A phenylalanine on a loop of our target, a thioredoxin family protein from Bacteroidota, sits in the middle of the site we are looking at. The binder is a nanobody, and several of its side chains gather around that ring.

The target sequence is: MTPEELDQKIKNTQGILVYFKNDFCAPCKALRPKVSDLMETAFPQMEMVVVDTVTHPELAGKYNVFGNPTILVFFEGREYIRKSKYISMPEMQGEVERLYNMVFEA

The starting nanobody is: EVQLVESGGRLVRTGGSLRLSCAASGSISGIVMFGWFRQAPGKEREVVALIPGSSGLAWHADFVKGRFTISRDNAKNTVYLQMNSLKPEDTAVYYCAAEDDPDYKEYWGQGTQVTVSS

In silico complex, binder last:
């Protein structure tokens, strides 16, 4: 996926979570299945994209991401949530849920 | 633990060149990514260039492409930013950063000031 393709996907998707990771990051490996399960169960109308920052530094660079894991959440093409490293699942779920309900349950 | 020390920032004229250095020390064998960032007054910090800690391609932001080049010297544990064709818009504090895989942490230098006069 090119930076242009990701940008277009973000702009054309009502709700999208972008998960930045690398293969050497144990917290990334531990957190990813929890985020995936949350997205499938609580936020089924959102999409999730996974980006490897080591193999695709151009994607990390375009979104000013340094440090992993990093989660960006966009609604209607705008970034509303940016969390890195020590990510609280309950805190993130609450923040996403508020925005999700505004966008998808109106 | 990783320590990063930037050097080389100074006042230069528009069109000039400057090379920034970032000396890395400590437990650096696990670094997966080095980066140069900058922060101009009143603006958010932005990524300038990234280079993987092992083999891999460097990346440069569009606003510096063709003018700036990130590189590294593994023998000296030093990351460089060669800055050519400098513009007043390049005036900022420049920061070196490293992402370490054993600690799952990011490390930052204290910054070096680059000022480009018209």
């Amino acid at each position: 996926m090119t930076p242009e393709e990701l940008d277009q996907k973000i702009k054309n998707t009502q709700g999208i979570l972008v998960y930045f990771k690398n293969d050497f990051c144990a917290p990334c490996k531990a957190l990813r299945p929890k985020v995936s399960d949350l997205m499938e169960t609580a936020f089924p109308q959102m999409e999730m994209v996974v980006v490897d920052t080591v193999t695709h530094p151009e994607l990390a660079g375009k979104y000013n991401v340094f440090g992993n894991p990093t989660i960006l959440v966009f609604f209607e093409g705008r970034e509303y949530i940016r969390k890195s490293k020590y990510i609280s699942m309950p805190e993130m779920q609450g923040e996403v849920e508020r925005l999700y309900n505004m966008v998808f349950e109106a | 633990e990783v320590q990063l020390v930037e050097s080389g920032g100074r006042l230069v004229r528009t069109g000039g060149s400057l090379r920034l250095s970032c000396a890395a020390s400590g437990s650096i064998s696990g670094i997966v990514m080095f980066g140069w960032f900058r922060q101009a007054p009143g603006k958010e910090r932005e990524v300038v260039a990234l280079i993987p800690g092992s083999s891999g391609l460097a990346w440069h932001a569009d606003f510096v492409k063709g003018r700036f080049t990130i590189s590294r010297d593994n023998a000296k544990n030093t990351v460089y930013l060669q800055m050519n064709s400098l513009k007043p818009e390049d005036t900022a504090v420049y920061y070196c950063a490293a992402e370490d895989d054993p600690d799952y942490k990011e490390y930052w230098g204290q910054g070096t000031q680059v000022t480009v006069s018209s």

Structures and outcomes here are computed rather than measured, with each substitution judged by how a prediction model scores the interface. Numbering is sequential along each chain, not by an antibody scheme.

The ring is target F66, surrounded by binder M33, F37, L50, A97, E99 and E106. Nearby, binder W59 lies against a target helix, while CDR3 reaches target F24 and K85. This nanobody is our first working design.

We begin with L57K/E99N, which gives a predicted gain. In CDR2, lysine only grazes target P57, as leucine did. In CDR3, the glutamate lay along target F66, G67 and N68 and hydrogen-bonded to N68; the shorter, neutral asparagine rests on F66 and bonds to its backbone. Binder R45 and D101 also gain hydrogen bonds to target N64 and N22, respectively. Asparagine may fit this loop better, but neither substitution is tested alone. Both enter the working design.

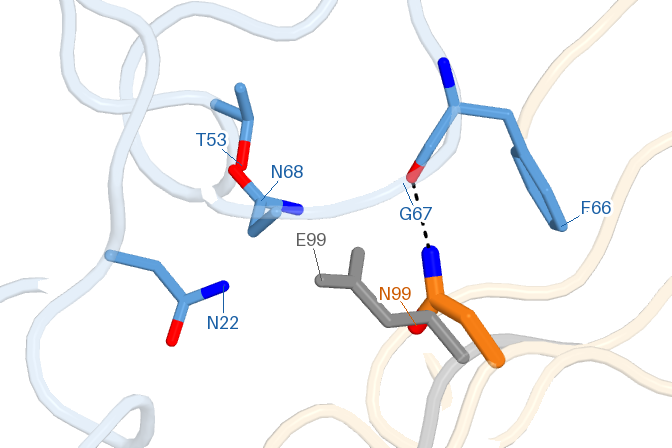
E99N beside target F66, G67 and N68, with the old side chain gray, the new one orange and target residues blue. These views use one predicted model apiece and draw its polar contacts as dashes; the text goes by what most predictions agree on, which may be fewer bonds.

P102F, in CDR3, leaves predicted affinity about the same. Proline sat against target F24, while phenylalanine only brushes F24 and P27, so the added ring finds no close partner. We keep proline.

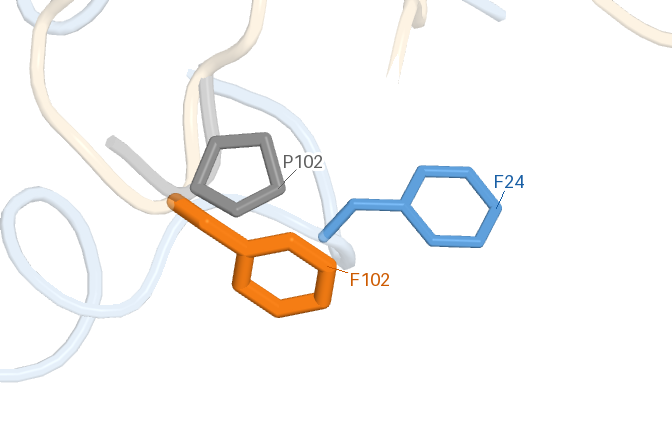
P102F near target F24.

With E106K, also in CDR3, the modelled interaction gets weaker. Glutamate touched target F66, hydrogen-bonded to the G67 backbone and formed a salt bridge with K85. Lysine merely skims F66, G67 and S84, and probably suffers from bringing a positive charge near K85.

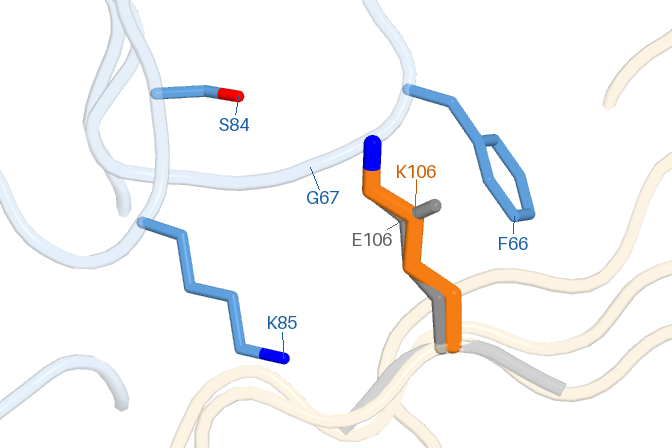
E106K with target F66, G67, S84 and K85.

A97W, at the base of CDR3, is a predicted loss. Both residues contact target F66, but with tryptophan, binder M33 leaves that ring and binder R45 loses its backbone hydrogen bond to target N64. The extra bulk seems to displace its neighbours.

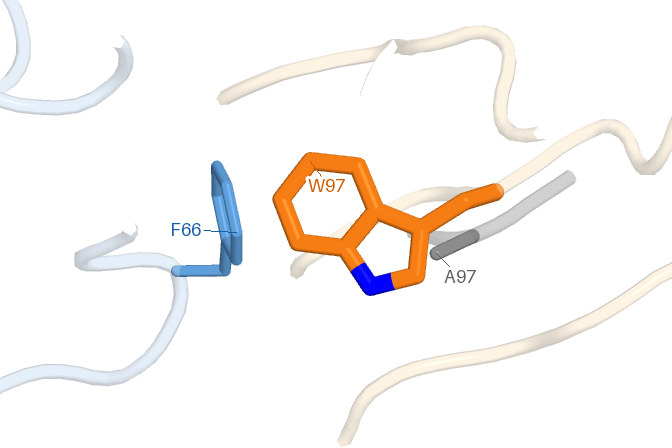
A97W beside target F66.

The variant W59R/N99S is expected to be a far weaker binder. In CDR2, W59 covered target P57, E58 and G61, while N99 held the target F66 backbone. The variant cannot be placed reliably, so we can only suspect that giving up those contacts is the cause.

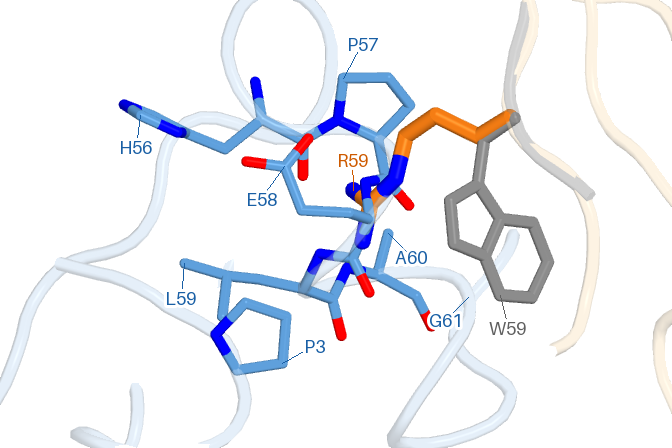
W59R, with the variant laid onto the earlier design's pose, near target P57, E58 and G61.

K57R makes no appreciable difference to the score. Either positive side chain hardly reaches target P57, which suggests a peripheral position. Lysine stays.

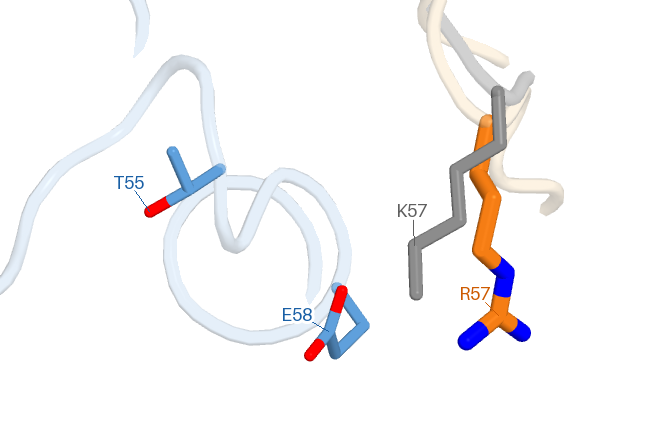
K57R with target T55 and E58.

For L50W/E106S, predicted affinity is far lower, and no dependable pose emerges. L50 in CDR2 rested on target F66, where tryptophan may be too large, and serine cannot reproduce the salt bridge from binder E106 to target K85. Either change, or both, could be responsible.

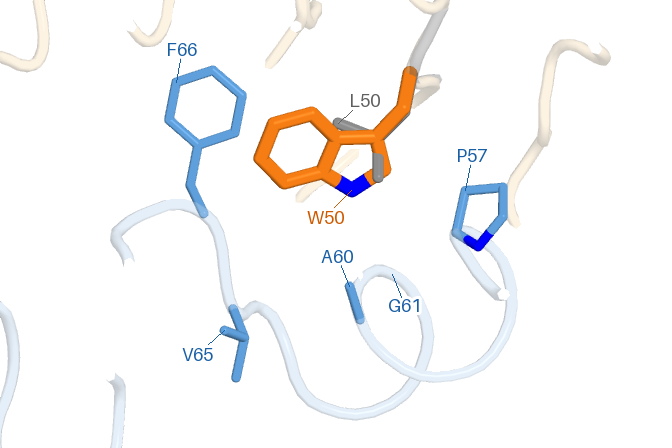
L50W, with the variant laid onto the earlier design's pose, near target P57, A60 and F66.

E106F on its own brings a large predicted loss. The binding geometry becomes too uncertain to read new contacts. Phenylalanine can make neither the salt bridge to target K85 nor the hydrogen bond to G67, and offering F66 another ring apparently does not compensate.

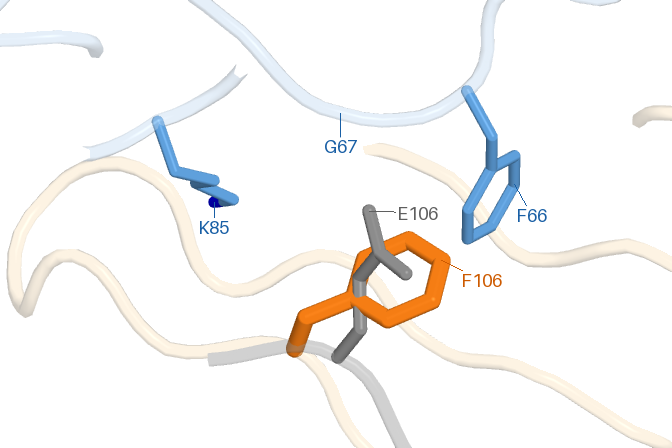
E106F with target F66, G67 and K85.

Now take A98I in CDR3: the modelled interaction gets stronger. Isoleucine, like alanine, scarcely meets target F66, so its own contacts do not explain this. Elsewhere, binder L50 gains packing against target P57 and A60, while binder D101 and P102 give up some contacts. Perhaps the branched side chain adjusts how the nanobody sits. I98 joins the working design.

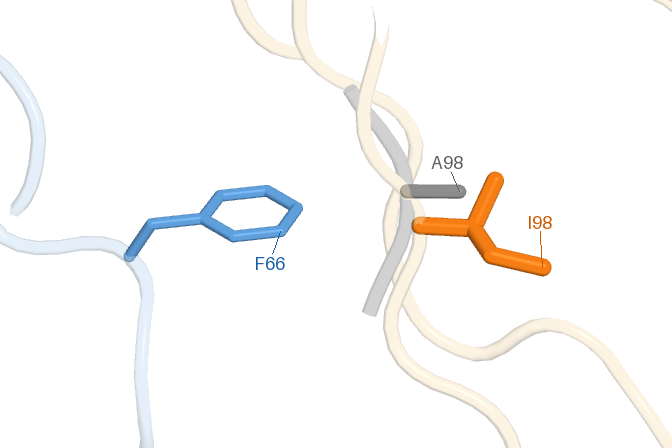
A98I near target F66.

W59Q/N99W is far inferior by the score. It takes the broad ring away from target P57, E58 and G61, and puts a bulky one where asparagine bonded to the F66 backbone. With no trustworthy pose and two changes at once, we cannot assign the cause.

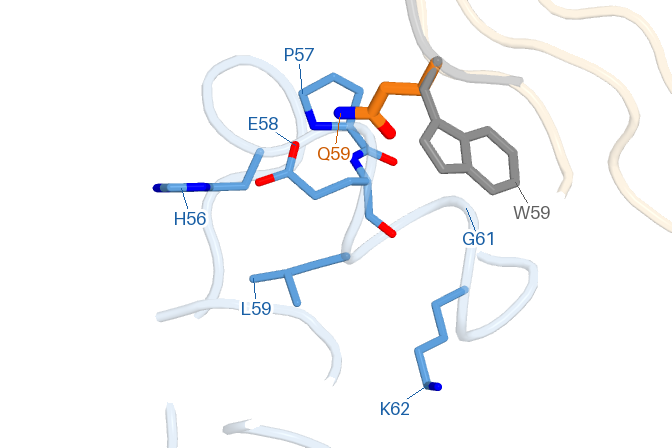
W59Q, with the variant laid onto the earlier design's pose, near target P57, E58 and G61.

When A97W/P102F are combined, predicted affinity is lower. W97 contacts target F66 as alanine did, but binder M33 again loses that ring, and binder R45 and V47 both lose backbone bonds to target N64. F102 has no stable contact where proline brushed target F24, C25 and A26. The resemblance to A97W alone points to crowding.

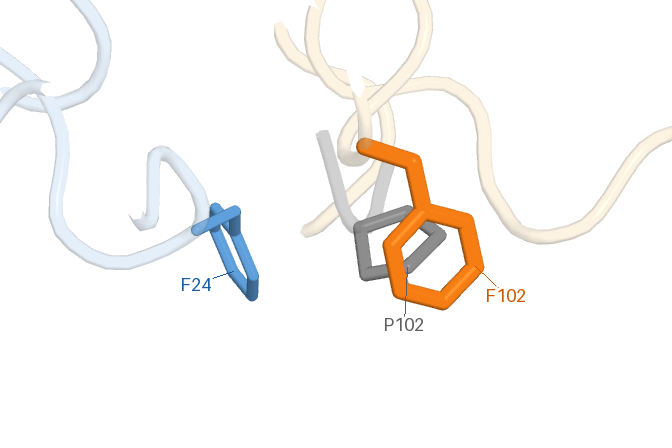
P102F beside target F24.

W59N is expected to be a weaker binder. Asparagine still meets target P57 and E58 but no longer reaches G61. Glycine leaves a flat patch on a helix, and tryptophan's broad face is probably better suited to covering it.

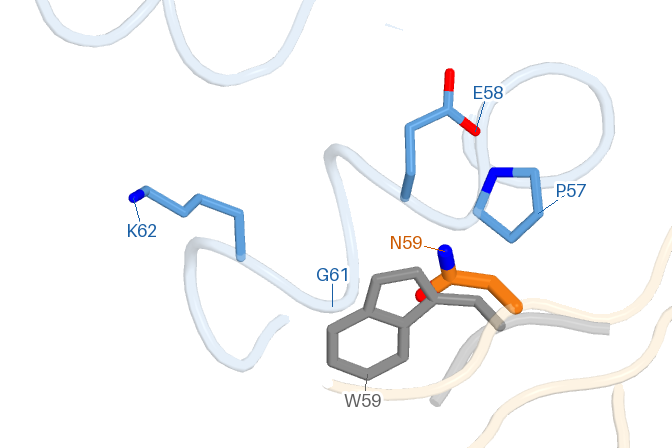
W59N with target P57, E58, G61 and K62.

The pair I98Y/N99S yields a predicted loss. Tyrosine, like isoleucine, makes only glancing contact with target F66. Serine stays against F66 but lacks asparagine's bond to its backbone, and binder R45 loses its bond to target N64. Those missing bonds are a plausible cause, though tyrosine may contribute.

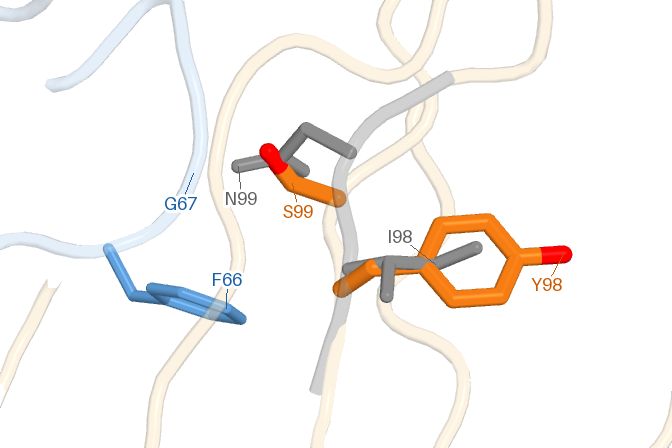
I98Y/N99S near target F66 and G67.

With N99M, the modelled interaction weakens. Methionine spreads over target F66, G67 and N68, yet forfeits the hydrogen bond to the F66 backbone, and binder L50 slips off target A60. Here a well-placed polar group appears to be worth more than wider packing.

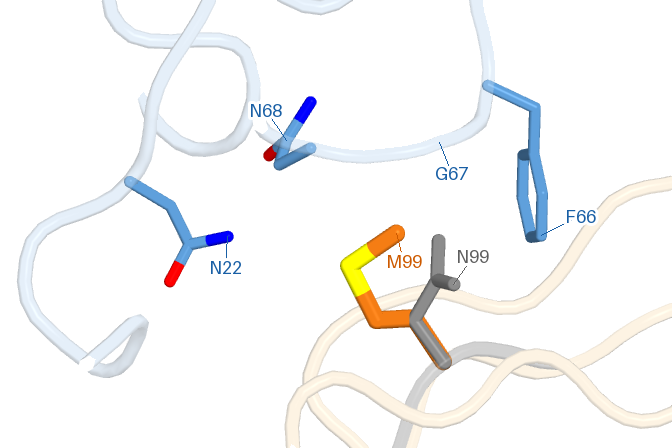
N99M with target N22, F66, G67 and N68.

E106D is superior by the score. In the current working design, glutamate lies against target F66 and no longer makes its earlier salt bridge. Aspartate trades that contact for packing and a salt bridge with target K85, so the shorter side chain seems to position the same charge better. We carry D106 forward.

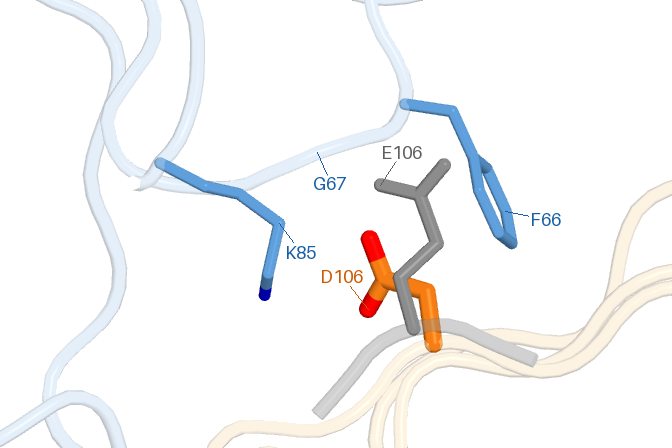
E106D with target F66, G67 and K85.

For M33L, in CDR1, predicted affinity is much lower. Both side chains press against target F66, so the contacts leave the drop unexplained. Flexible, unbranched methionine may follow the ring in a way leucine cannot.

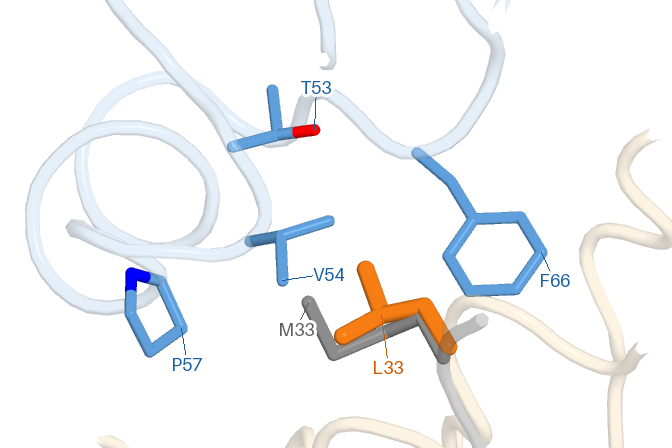
M33L among target T53, V54, P57 and F66.

L50V comes out as a predicted loss. Leucine spanned target P57, A60 and F66, whereas valine keeps only F66. Binder M33 picks up target V54, but that apparently does not replace the lost reach to the helix, and we keep leucine.

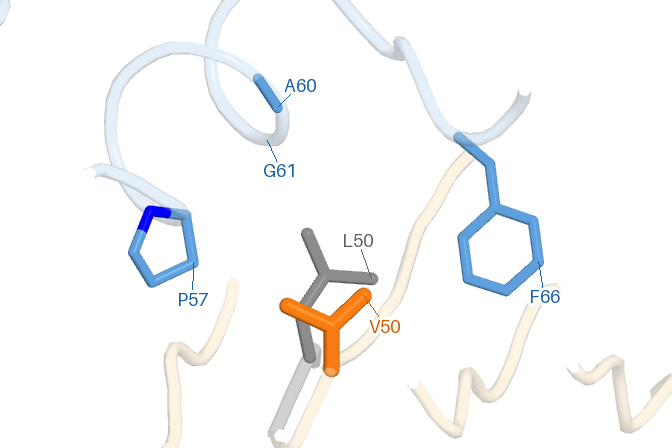
L50V with target P57, A60, G61 and F66.

The best design of the series is therefore L57K/A98I/E99N/E106D, which has a confidently modelled interface and is expected to be a far stronger binder than the start.

Its sequence is: EVQLVESGGRLVRTGGSLRLSCAASGSISGIVMFGWFRQAPGKEREVVALIPGSSGKAWHADFVKGRFTISRDNAKNTVYLQMNSLKPEDTAVYYCAINDDPDYKDYWGQGTQVTVSS

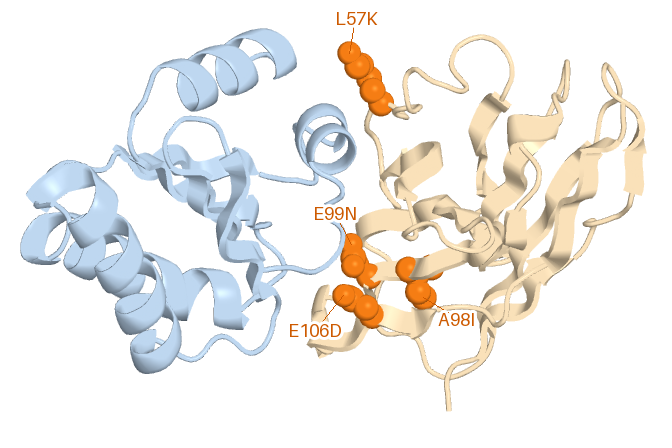
The whole final complex, with the target pale blue, the binder pale orange and side chains that differ from the start as orange spheres.

So what does this target want? Around its F66, the predictions favor a closely fitted hydrophobic cup of binder M33, F37, L50 and a small A97, with isoleucine at 98 probably helping indirectly. They favor tryptophan at binder 59 across the target helix, asparagine at 99 to bond with the F66 backbone, and an acid at 106, preferably aspartate, facing target K85. In the final model, framework R45 and V47 also make backbone bonds to target N64, binder V32 and D101 meet target F24, and binder Y104 spans target P27 and Y86, though none of these was varied.

Binder positions 57 and 102 look more tolerant. The predictions argue against bulk at 97, leucine at 33, shorter side chains at 50 or 59, giving up the hydrogen bond at 99, and a positive or aromatic residue at 106.